Q: A lysine sits on an exposed strand of the target, next to a tyrosine and close to a tryptophan. The protein is a D-isomer specific 2-hydroxyacid dehydrogenase catalytic domain-containing protein from Pseudomonadota, possibly just one domain of it, and its partner is a 92-residue minibinder.

Target sequence: MYITVIDNARFPDTVEFPMLKAAKYGWQEYPQLTPEQIGENCWRTHIIITLGTELPAEVLAKLPMLKLVIEARAGLVDLETAVARGIAVSRMPEGLGCSHFCKEAVETIDDFMAGKVRHRLV

Starting binder: NPDVKTRGFNPQALKDQLRRLIANPGEDFTDEEFENFQDFLEVARNPASVSASDFEQLYDLLVELDRRHPSARSRELARRIREVRRIRRRAQ

Predicted structure:
């Protein structure tokens, strides 16, 4: 299971994502990826975490392995395309501080690996 | 790229797998567990990849498992973790 955070520069450097429960996983965090770089760096990614970067249909089309998107706020993911492709989308609760978001995102991924989708929109 | 953060292993989950095997002498590493430990040990050659405390606890558990309940897999992992420990100590 490969996880990519595409824009961690949107959070302070002192904020970190906790460890997943799984013993082994693929994890990458980028400061900020452009649409082209998302295609180049995430083509094997199963789970994207976006803190504020949009994932429109043309970007999603470059991501054949994508199964889940965790979005920090509304309007980042093209939901019509996600539904058409069977990509789950989880939107984190509003008003979370950065550390709480990171904990909640990791718990959402732990649930997903166990076959459950927390905070699911689609 | 120095701006990209990466990680791939949870040391606590690895310790819990070893504790389970120590407690349950009829069990062995699953194929996935064995592969994950082999991959972990390759990465752990770099001292920055896992803390000294976590590594030494994993070392102690794996050596204990191999002493108590030797198997082909426990022997191989014990051989490898001893080699990795020597490499990490040279880096001090």
């Amino acid at each position: 299971m490969y996880i990519t955070v595409i824009d961690n520069a949107r959070f302070p450097d002192t904020v970190e994502f906790p460890m997943l429960k799984a013993a082994k996983y693929g994890w990458q965090e980028y400061p900020q990826l452009t649409p082209e770089q998302i295609g180049e760096n995430c083509w094997r990614t199963h789970i994207i975490i976006t803190l504020g970067t949009e994932l429109p249909a043309e970007v999603l089309a470059k991501l054949p392995m994508l199964k889940l998107v965790i979005e920090a706020r509304a309007g980042l993911v093209d939901l019509e395309t996600a539904v058409a492709r069977g990509i789950a989308v989880s939107r984190m609760p509003e008003g979370l501080g950065c550390s709480h978001f990171c904990k909640e995102a990791v718990e959402t991924i732990d649930d997903f690996m166990a076959g459950k989708v927390r905070h699911r929109l689609v | 790229n120095p701006d990209v953060k990466t990680r791939g292993f949870n040391p606590q989950a690895l310790k819990d797998q070893l504790r389970r095997l120590i407690a349950n002498p009829g069990e062995d590493f699953t194929d996935e567990e064995f592969e994950n430990f082999q991959d972990f040990l390759e990465v752990a050659r770099n001292p920055a990849s896992v803390s000294a405390s976590d590594f030494e606890q994993l070392y102690d558990l794996l050596v204990e498992l191999d002493r108590r309940h030797p198997s082909a897999r426990s022997r191989e992992l014990a051989r490898r973790i001893r080699e990795v420990r020597r490499i990490r100590r040279r880096a001090q």

How do they meet?

A: All structures and binding effects here are computed predictions, with no experimental measurement behind them. The lysine is the target's Lys24, on a strand running to Glu29. Binder residues 5 to 10 lie along this strand and the loop before it, making backbone hydrogen bonds, while two binder helices add contacts with target Ala23 and Lys24.

Q: If the binder were built with Lys5Thr + Asn10Ile + Asp39Gly, would it beat the starting design?

A: Probably not; it is predicted to fall far short, with no reliable docking position. Binder Lys5 originally pairs with target Glu29, Asn10 hydrogen-bonds to the backbone of Leu20 and Ala23, and Asp39 forms a salt bridge with Lys24. Isoleucine has no polar side chain and glycine no charge, but the damage cannot be assigned to any one edit.

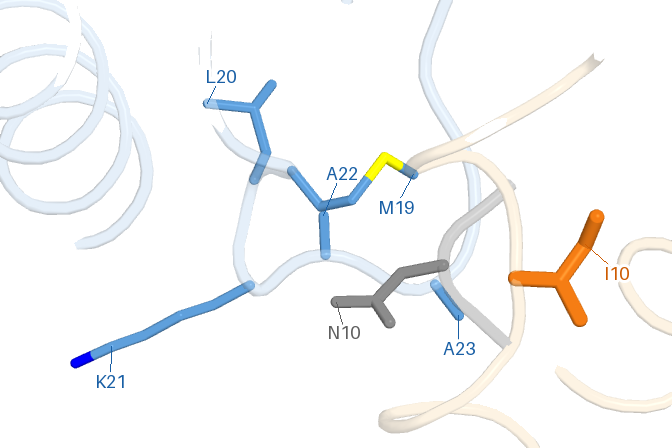
Asn10Ile, laid onto the earlier pose beside target Met19 to Ala23, with the old side chain gray, the new one orange and target residues blue. Throughout, dashed lines are the polar contacts of just the one model drawn; the text follows the consensus of the predictions, so the two can differ.

Q: Does the binder bind better with Gly8Arg?

A: Yes, better in the prediction, and this becomes the best design so far. Position 8, in the binder's strand, keeps its backbone hydrogen bond with target Tyr25 and gains no contact, while binder Asp39 keeps its salt bridge but no longer nestles against Lys24. The contacts don't explain the gain. Replacing flexible glycine may steady the strand.

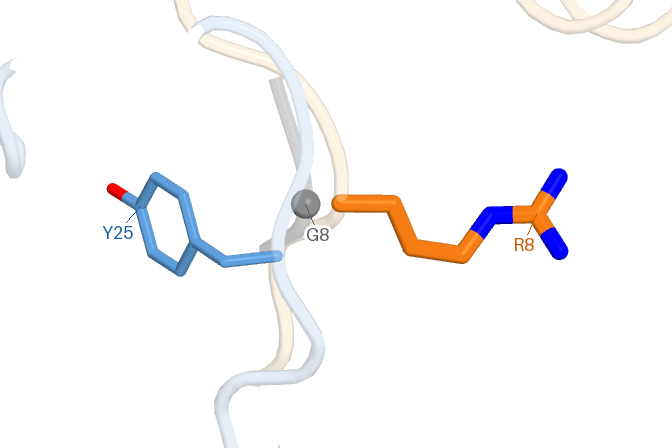
Gly8Arg beside target Tyr25.

Q: Does the Phe9Asp variant hold the target more tightly?

A: Seemingly not; its predicted grip loosens sharply, and no dependable pose emerges. Phe9, in the binder's strand, rests against target Lys24. Aspartate might look like a good partner for lysine, but much of lysine's side chain is hydrocarbon, which a ring can cover and a short acid cannot. Aspartate is also a poor strand former.

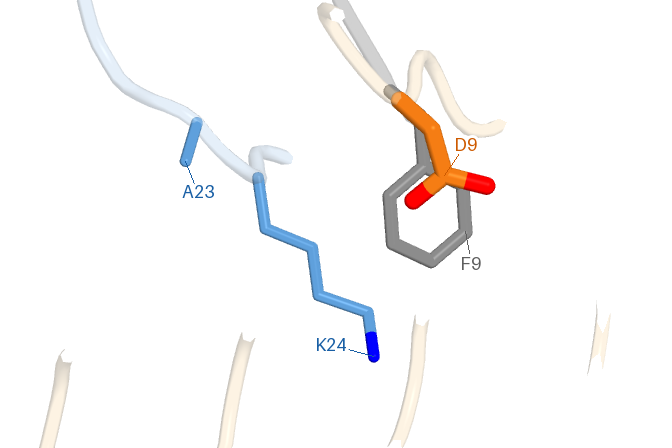
Phe9Asp near target Ala23 and Lys24.

Q: Would a variant with Thr6Tyr + Arg7Ile beat the best design so far?

A: Most likely, yes; it is predicted to bind better, and both edits are kept. Binder Thr6 only grazes target Trp27 and Gln28, whereas Tyr6 lies against Gln28, hydrogen-bonds to it and takes over the backbone pairing with Trp27 from position 7. Arg7 reaches across Met19, Tyr25 and Trp27 to the backbone of Phe17 and Pro18, but Ile7 meets Lys24 instead.

The pose shifts: binder Arg8 now lies against Tyr25 and Trp27, and binder residues 3 to 5 let go of target Glu29 to Pro31. The new arrangement may fit the target's strand more naturally, though neither edit can be credited alone.

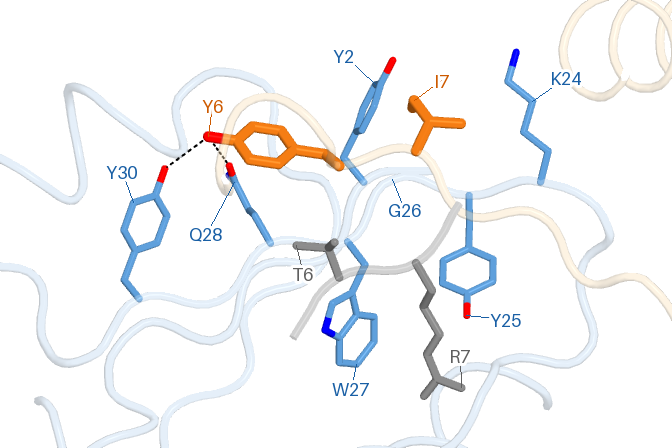
Thr6Tyr + Arg7Ile, with the old binder laid onto the new pose, near target Lys24 to Gln28.

Q: Is binding better with Tyr6Ala + Arg8Asn + Asp39Ala?

A: No, it is predicted to be far worse. The backbone bonds from binder positions 6 and 8 survive, but Ala6 loses target Gln28, Asn8 keeps Tyr25 while losing Met19 and Trp27, and Ala39 gives up the salt bridge to Lys24. This suggests that backbone pairing needs support from side chains, without showing which loss matters most.

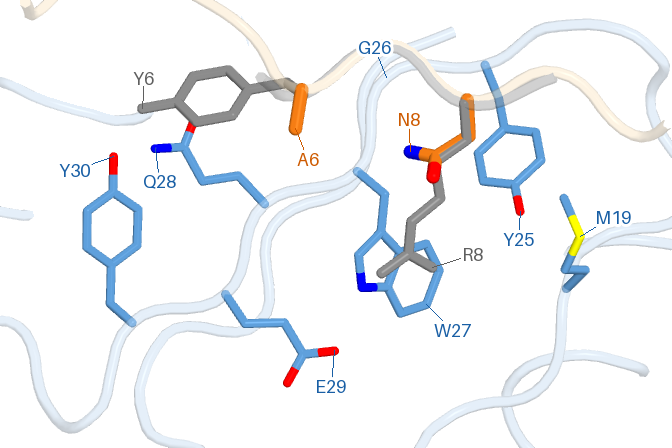
Tyr6Ala and Arg8Asn near target Met19 and Tyr25 to Tyr30.

Q: Does Arg82Glu tighten the hold?

A: Seemingly not; the predicted grip stays similar, so the edit is left behind. Position 82 is in the binder's fourth helix, where neither residue has lasting contact with the target. That probably explains why reversing the charge matters so little.

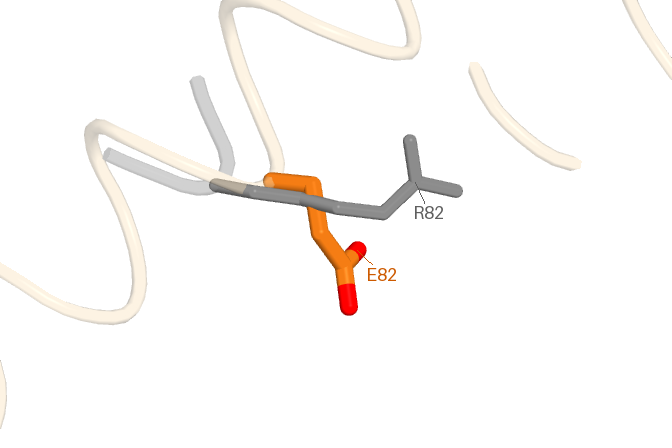
Arg82Glu, with no target residue close enough to draw.

Q: Would Val43Tyr + Ser53Glu + Gln57Glu outdo the best design so far?

A: Probably not; they are expected to be even. Position 43 in the binder's second helix and positions 53 and 57 in its third make no steady contact before or after. The added ring and charges apparently find no partner on the target.

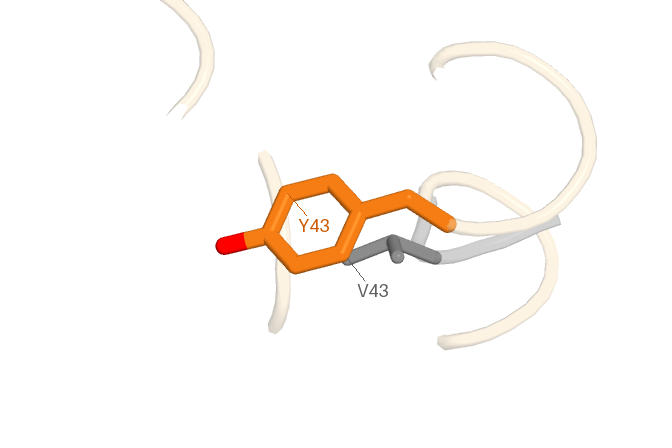
Val43Tyr, with no target residue within drawing range.

Q: Does the binder do better with His69Asn?

A: No, predicted binding is about the same. This swaps one polar residue for another in a binder loop, and neither engages the target. The best design so far is unchanged.

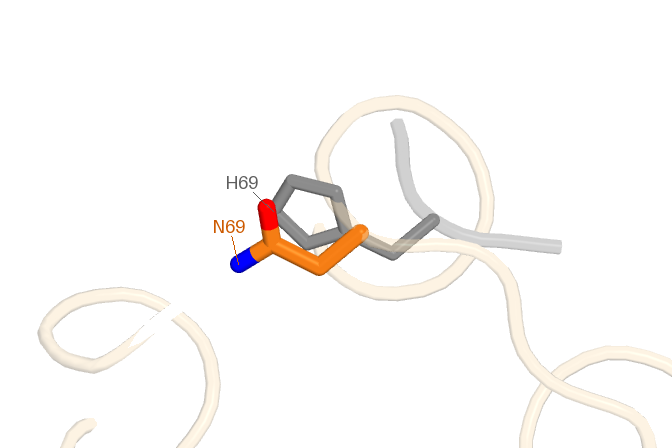
His69Asn, with no target residue near enough to show.

Q: Does the Asp3Lys + Ile7Tyr variant hold on more firmly?

A: Seemingly not; its modelled grip loosens. Binder Lys3 reaches target Tyr30, where Asp3 has no stable contact, and Tyr7 spreads over Lys24, Tyr25 and Gly26, where Ile7 meets only Lys24. The broader contact does not account for the decline. Compact, branched isoleucine may suit the strand better, but the charge reversal could also be responsible.

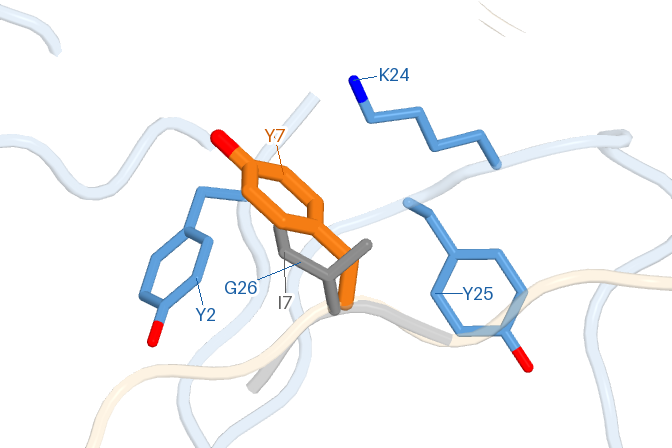
Ile7Tyr near target Tyr2, Lys24, Tyr25 and Gly26.

Q: If built, would Val4Pro + Asn36Ile + Ser53Glu come out ahead?

A: Most likely, yes; predicted binding improves, and all three edits carry forward. Position 36, in the binder's second helix, touches target Lys24 before and after, and isoleucine plausibly suits the lysine's hydrocarbon stem better than asparagine does. Positions 4 and 53 stay out of contact, but binder Pro2 now meets target Tyr2, perhaps because Pro4 stiffens the loop. Ser53Glu also appears in an earlier neutral variant, which hints that it contributes little, though no edit is isolated.

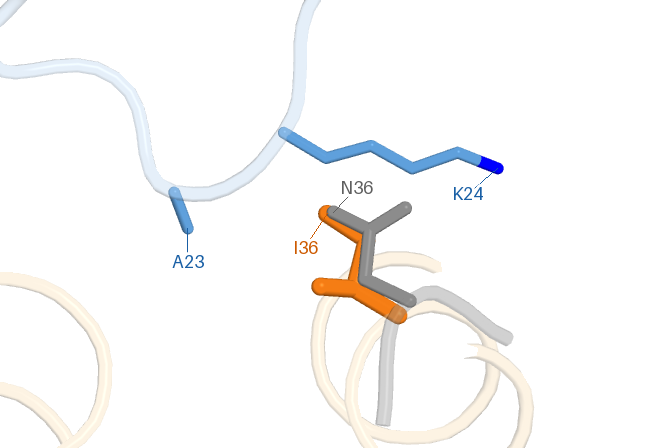
Asn36Ile beside target Ala23 and Lys24.

Q: Does binding improve with Leu14Ala + Ile36Leu?

A: No, the prediction is far worse. Leu14, in the binder's first helix, just brushes target Ala23, and Ala14 loses that touch. Leu36 still meets Lys24, and binder Asn10 even gains a hydrogen bond to the backbone of Lys21. These small changes don't explain so large a drop. Leu14 may support the binder's own fold, or the shape at position 36 may matter.

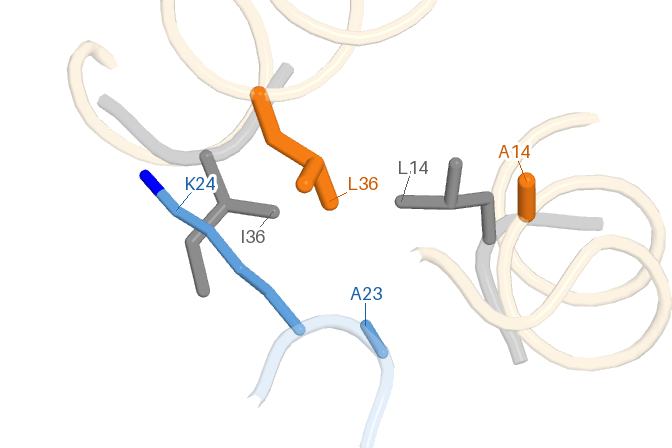
Leu14Ala + Ile36Leu near target Ala23 and Lys24.

Q: Does the Ile7Arg + Arg8Thr variant grip more tightly?

A: Seemingly not; its predicted hold is much weaker. Binder Arg7 leaves target Lys24 and resumes its starting role, reaching Phe17, Pro18, Met19, Tyr25 and Trp27. Thr8 keeps the backbone bond to Tyr25 but trades the aromatic side chains for Lys24. The binder's Pro2 leaves target Tyr2 and, with Pro4, meets Tyr30. This resembles a return to the starting arrangement, suggesting that the arginine serves better at position 8, despite its extra hydrogen bonds at 7.

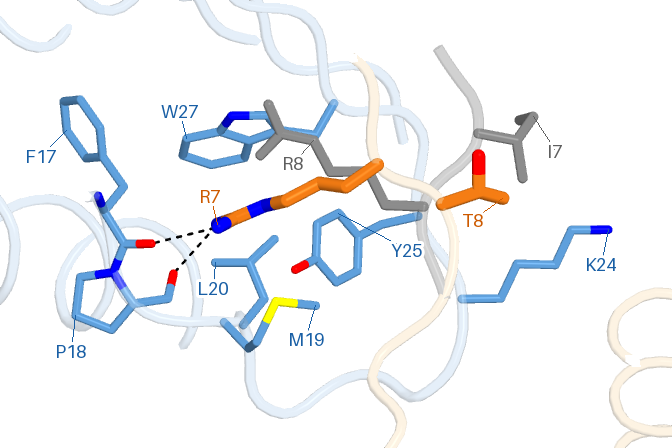
Ile7Arg + Arg8Thr, with the old binder laid onto the new pose, near target Phe17 to Leu20, Lys24, Tyr25 and Trp27.

Q: Would Phe9Ile + Asn10Tyr beat the best design so far?

A: Probably not; it is expected to fall far behind, and its placement on the target becomes uncertain. The edits remove the binder's ring beside target Lys24 and the small amide that fits against Met19 and Ala23, where Asn10 also bonds to the backbone of Leu20. Tyrosine may be too bulky for that loop, although either edit could be the cause.

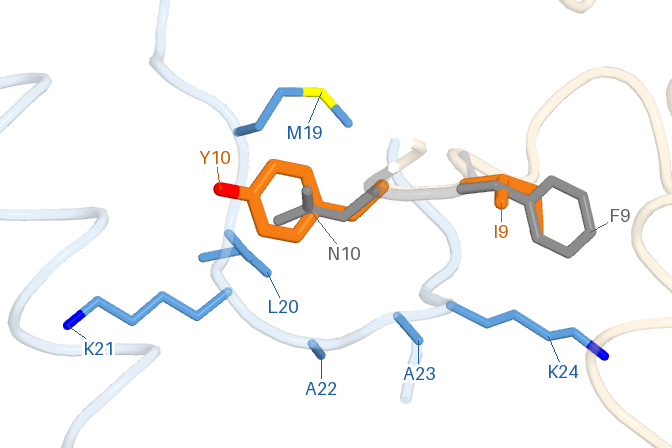
Phe9Ile + Asn10Tyr beside target Met19 to Lys24.

Q: Is the target bound better with Asn10Phe + Ala13His?

A: No, far worse by prediction, with no trustworthy pose. Binder Asn10 and Ala13, the latter in the first helix, both sit against target Ala23. Larger rings could crowd this close approach, and phenylalanine has no side-chain group to offer the backbone of Leu20.

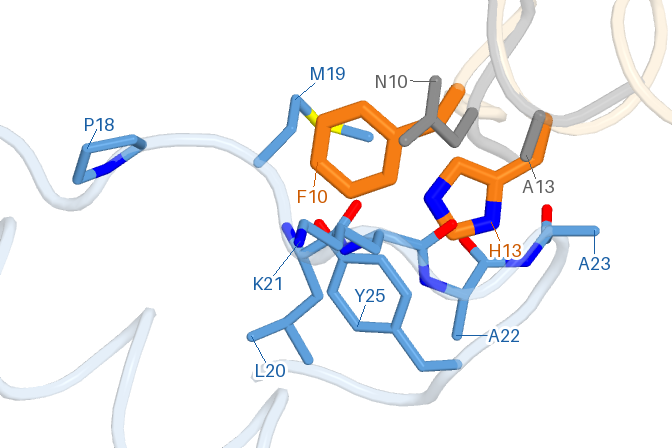
Asn10Phe + Ala13His, laid onto the earlier pose, near target Pro18 to Ala23 and Tyr25.

Q: Does Tyr6Phe + Ile7Gln give a firmer hold?

A: Seemingly not; the computed grip loosens. Binder Phe6 still pairs with target Trp27 and lies against Gln28, and Gln7 still touches Lys24, so the contacts give no explanation. The lost hydroxyl may matter, or glutamine may be a poorer strand former and less greasy neighbor than isoleucine.

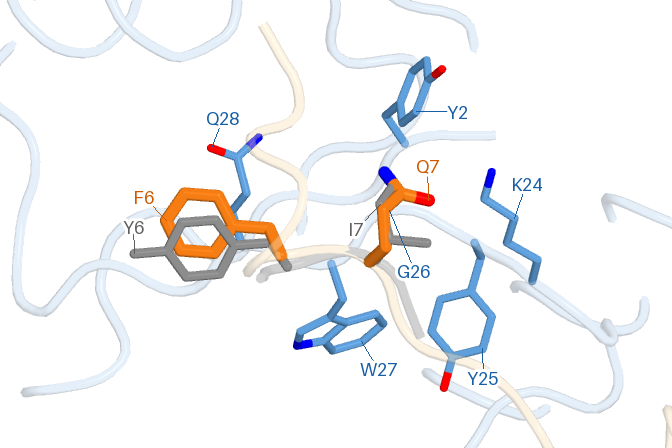
Tyr6Phe + Ile7Gln near target Tyr2 and Lys24 to Gln28.

Q: Would a binder carrying Pro2Leu + Arg8Glu + Asn10Tyr come out on top?

A: Probably not; it is predicted to do far worse and finds no convincing pose. The edits replace the binder's proline against target Tyr2, its arginine across Tyr25 and Trp27, and its asparagine at the Leu20 loop. Glutamate is less suited than arginine to lying on aromatic rings, but Asn10Tyr also occurs in another variant that loses its pose, so the blame cannot be divided.

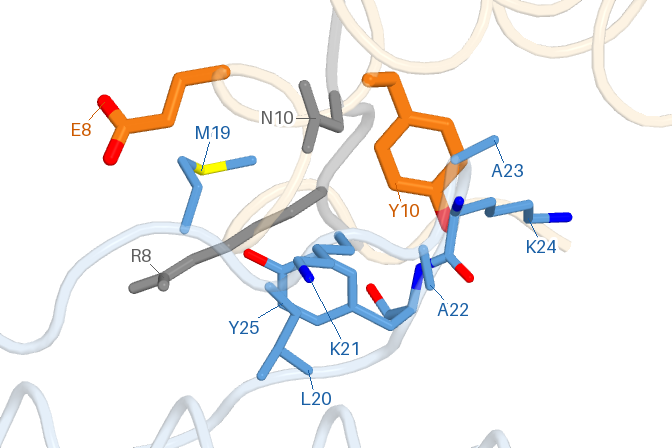
Arg8Glu and Asn10Tyr, laid onto the earlier pose, near target Met19 to Tyr25.

Q: Which design is best overall?

A: The one carrying Val4Pro + Thr6Tyr + Arg7Ile + Gly8Arg + Asn36Ile + Ser53Glu. It is predicted to bind far better than the start, with a confidently modelled interface.

Final binder: NPDPKYIRFNPQALKDQLRRLIANPGEDFTDEEFEIFQDFLEVARNPASVSAEDFEQLYDLLVELDRRHPSARSRELARRIREVRRIRRRAQ

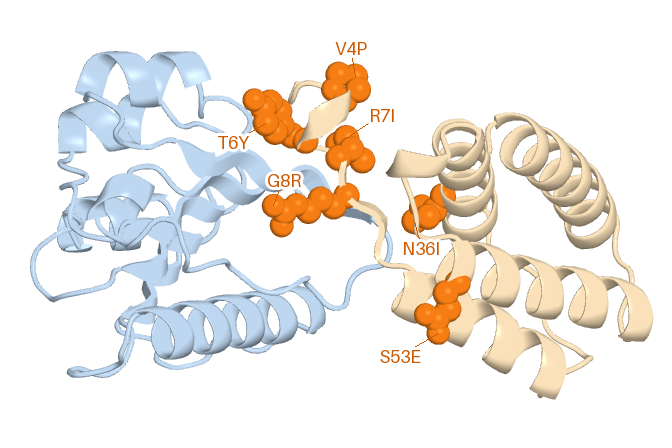
The whole final complex, with the target pale blue, the binder pale orange and side chains that differ from the start as orange spheres.

Q: What does this target want from a binder?

A: The predictions favor a strand whose backbone pairs with target Trp27, Tyr25 and Ala23 through binder positions 6, 8 and 10. They favor tyrosine at 6 against Gln28 and a long arginine at 8 across Tyr25 and Trp27. Target Lys24 is best surrounded by the binder's nonpolar Ile7, Phe9 and Ile36, with Asp39 answering its charge. Small residues suit the target's loop, with Asn10 bonding to Leu20 and Ala13 beside Ala23, while binder Pro2 adds a contact with target Tyr2.

They disfavor aspartate at 9 and, on the evidence of combined edits, bulky residues at 10 and 13, shorter side chains at 6 and 8 in the final arrangement, moving the arginine back to 7, and trimming Leu14 while reshaping Ile36. Edits confined to positions away from the interface leave predicted binding about the same.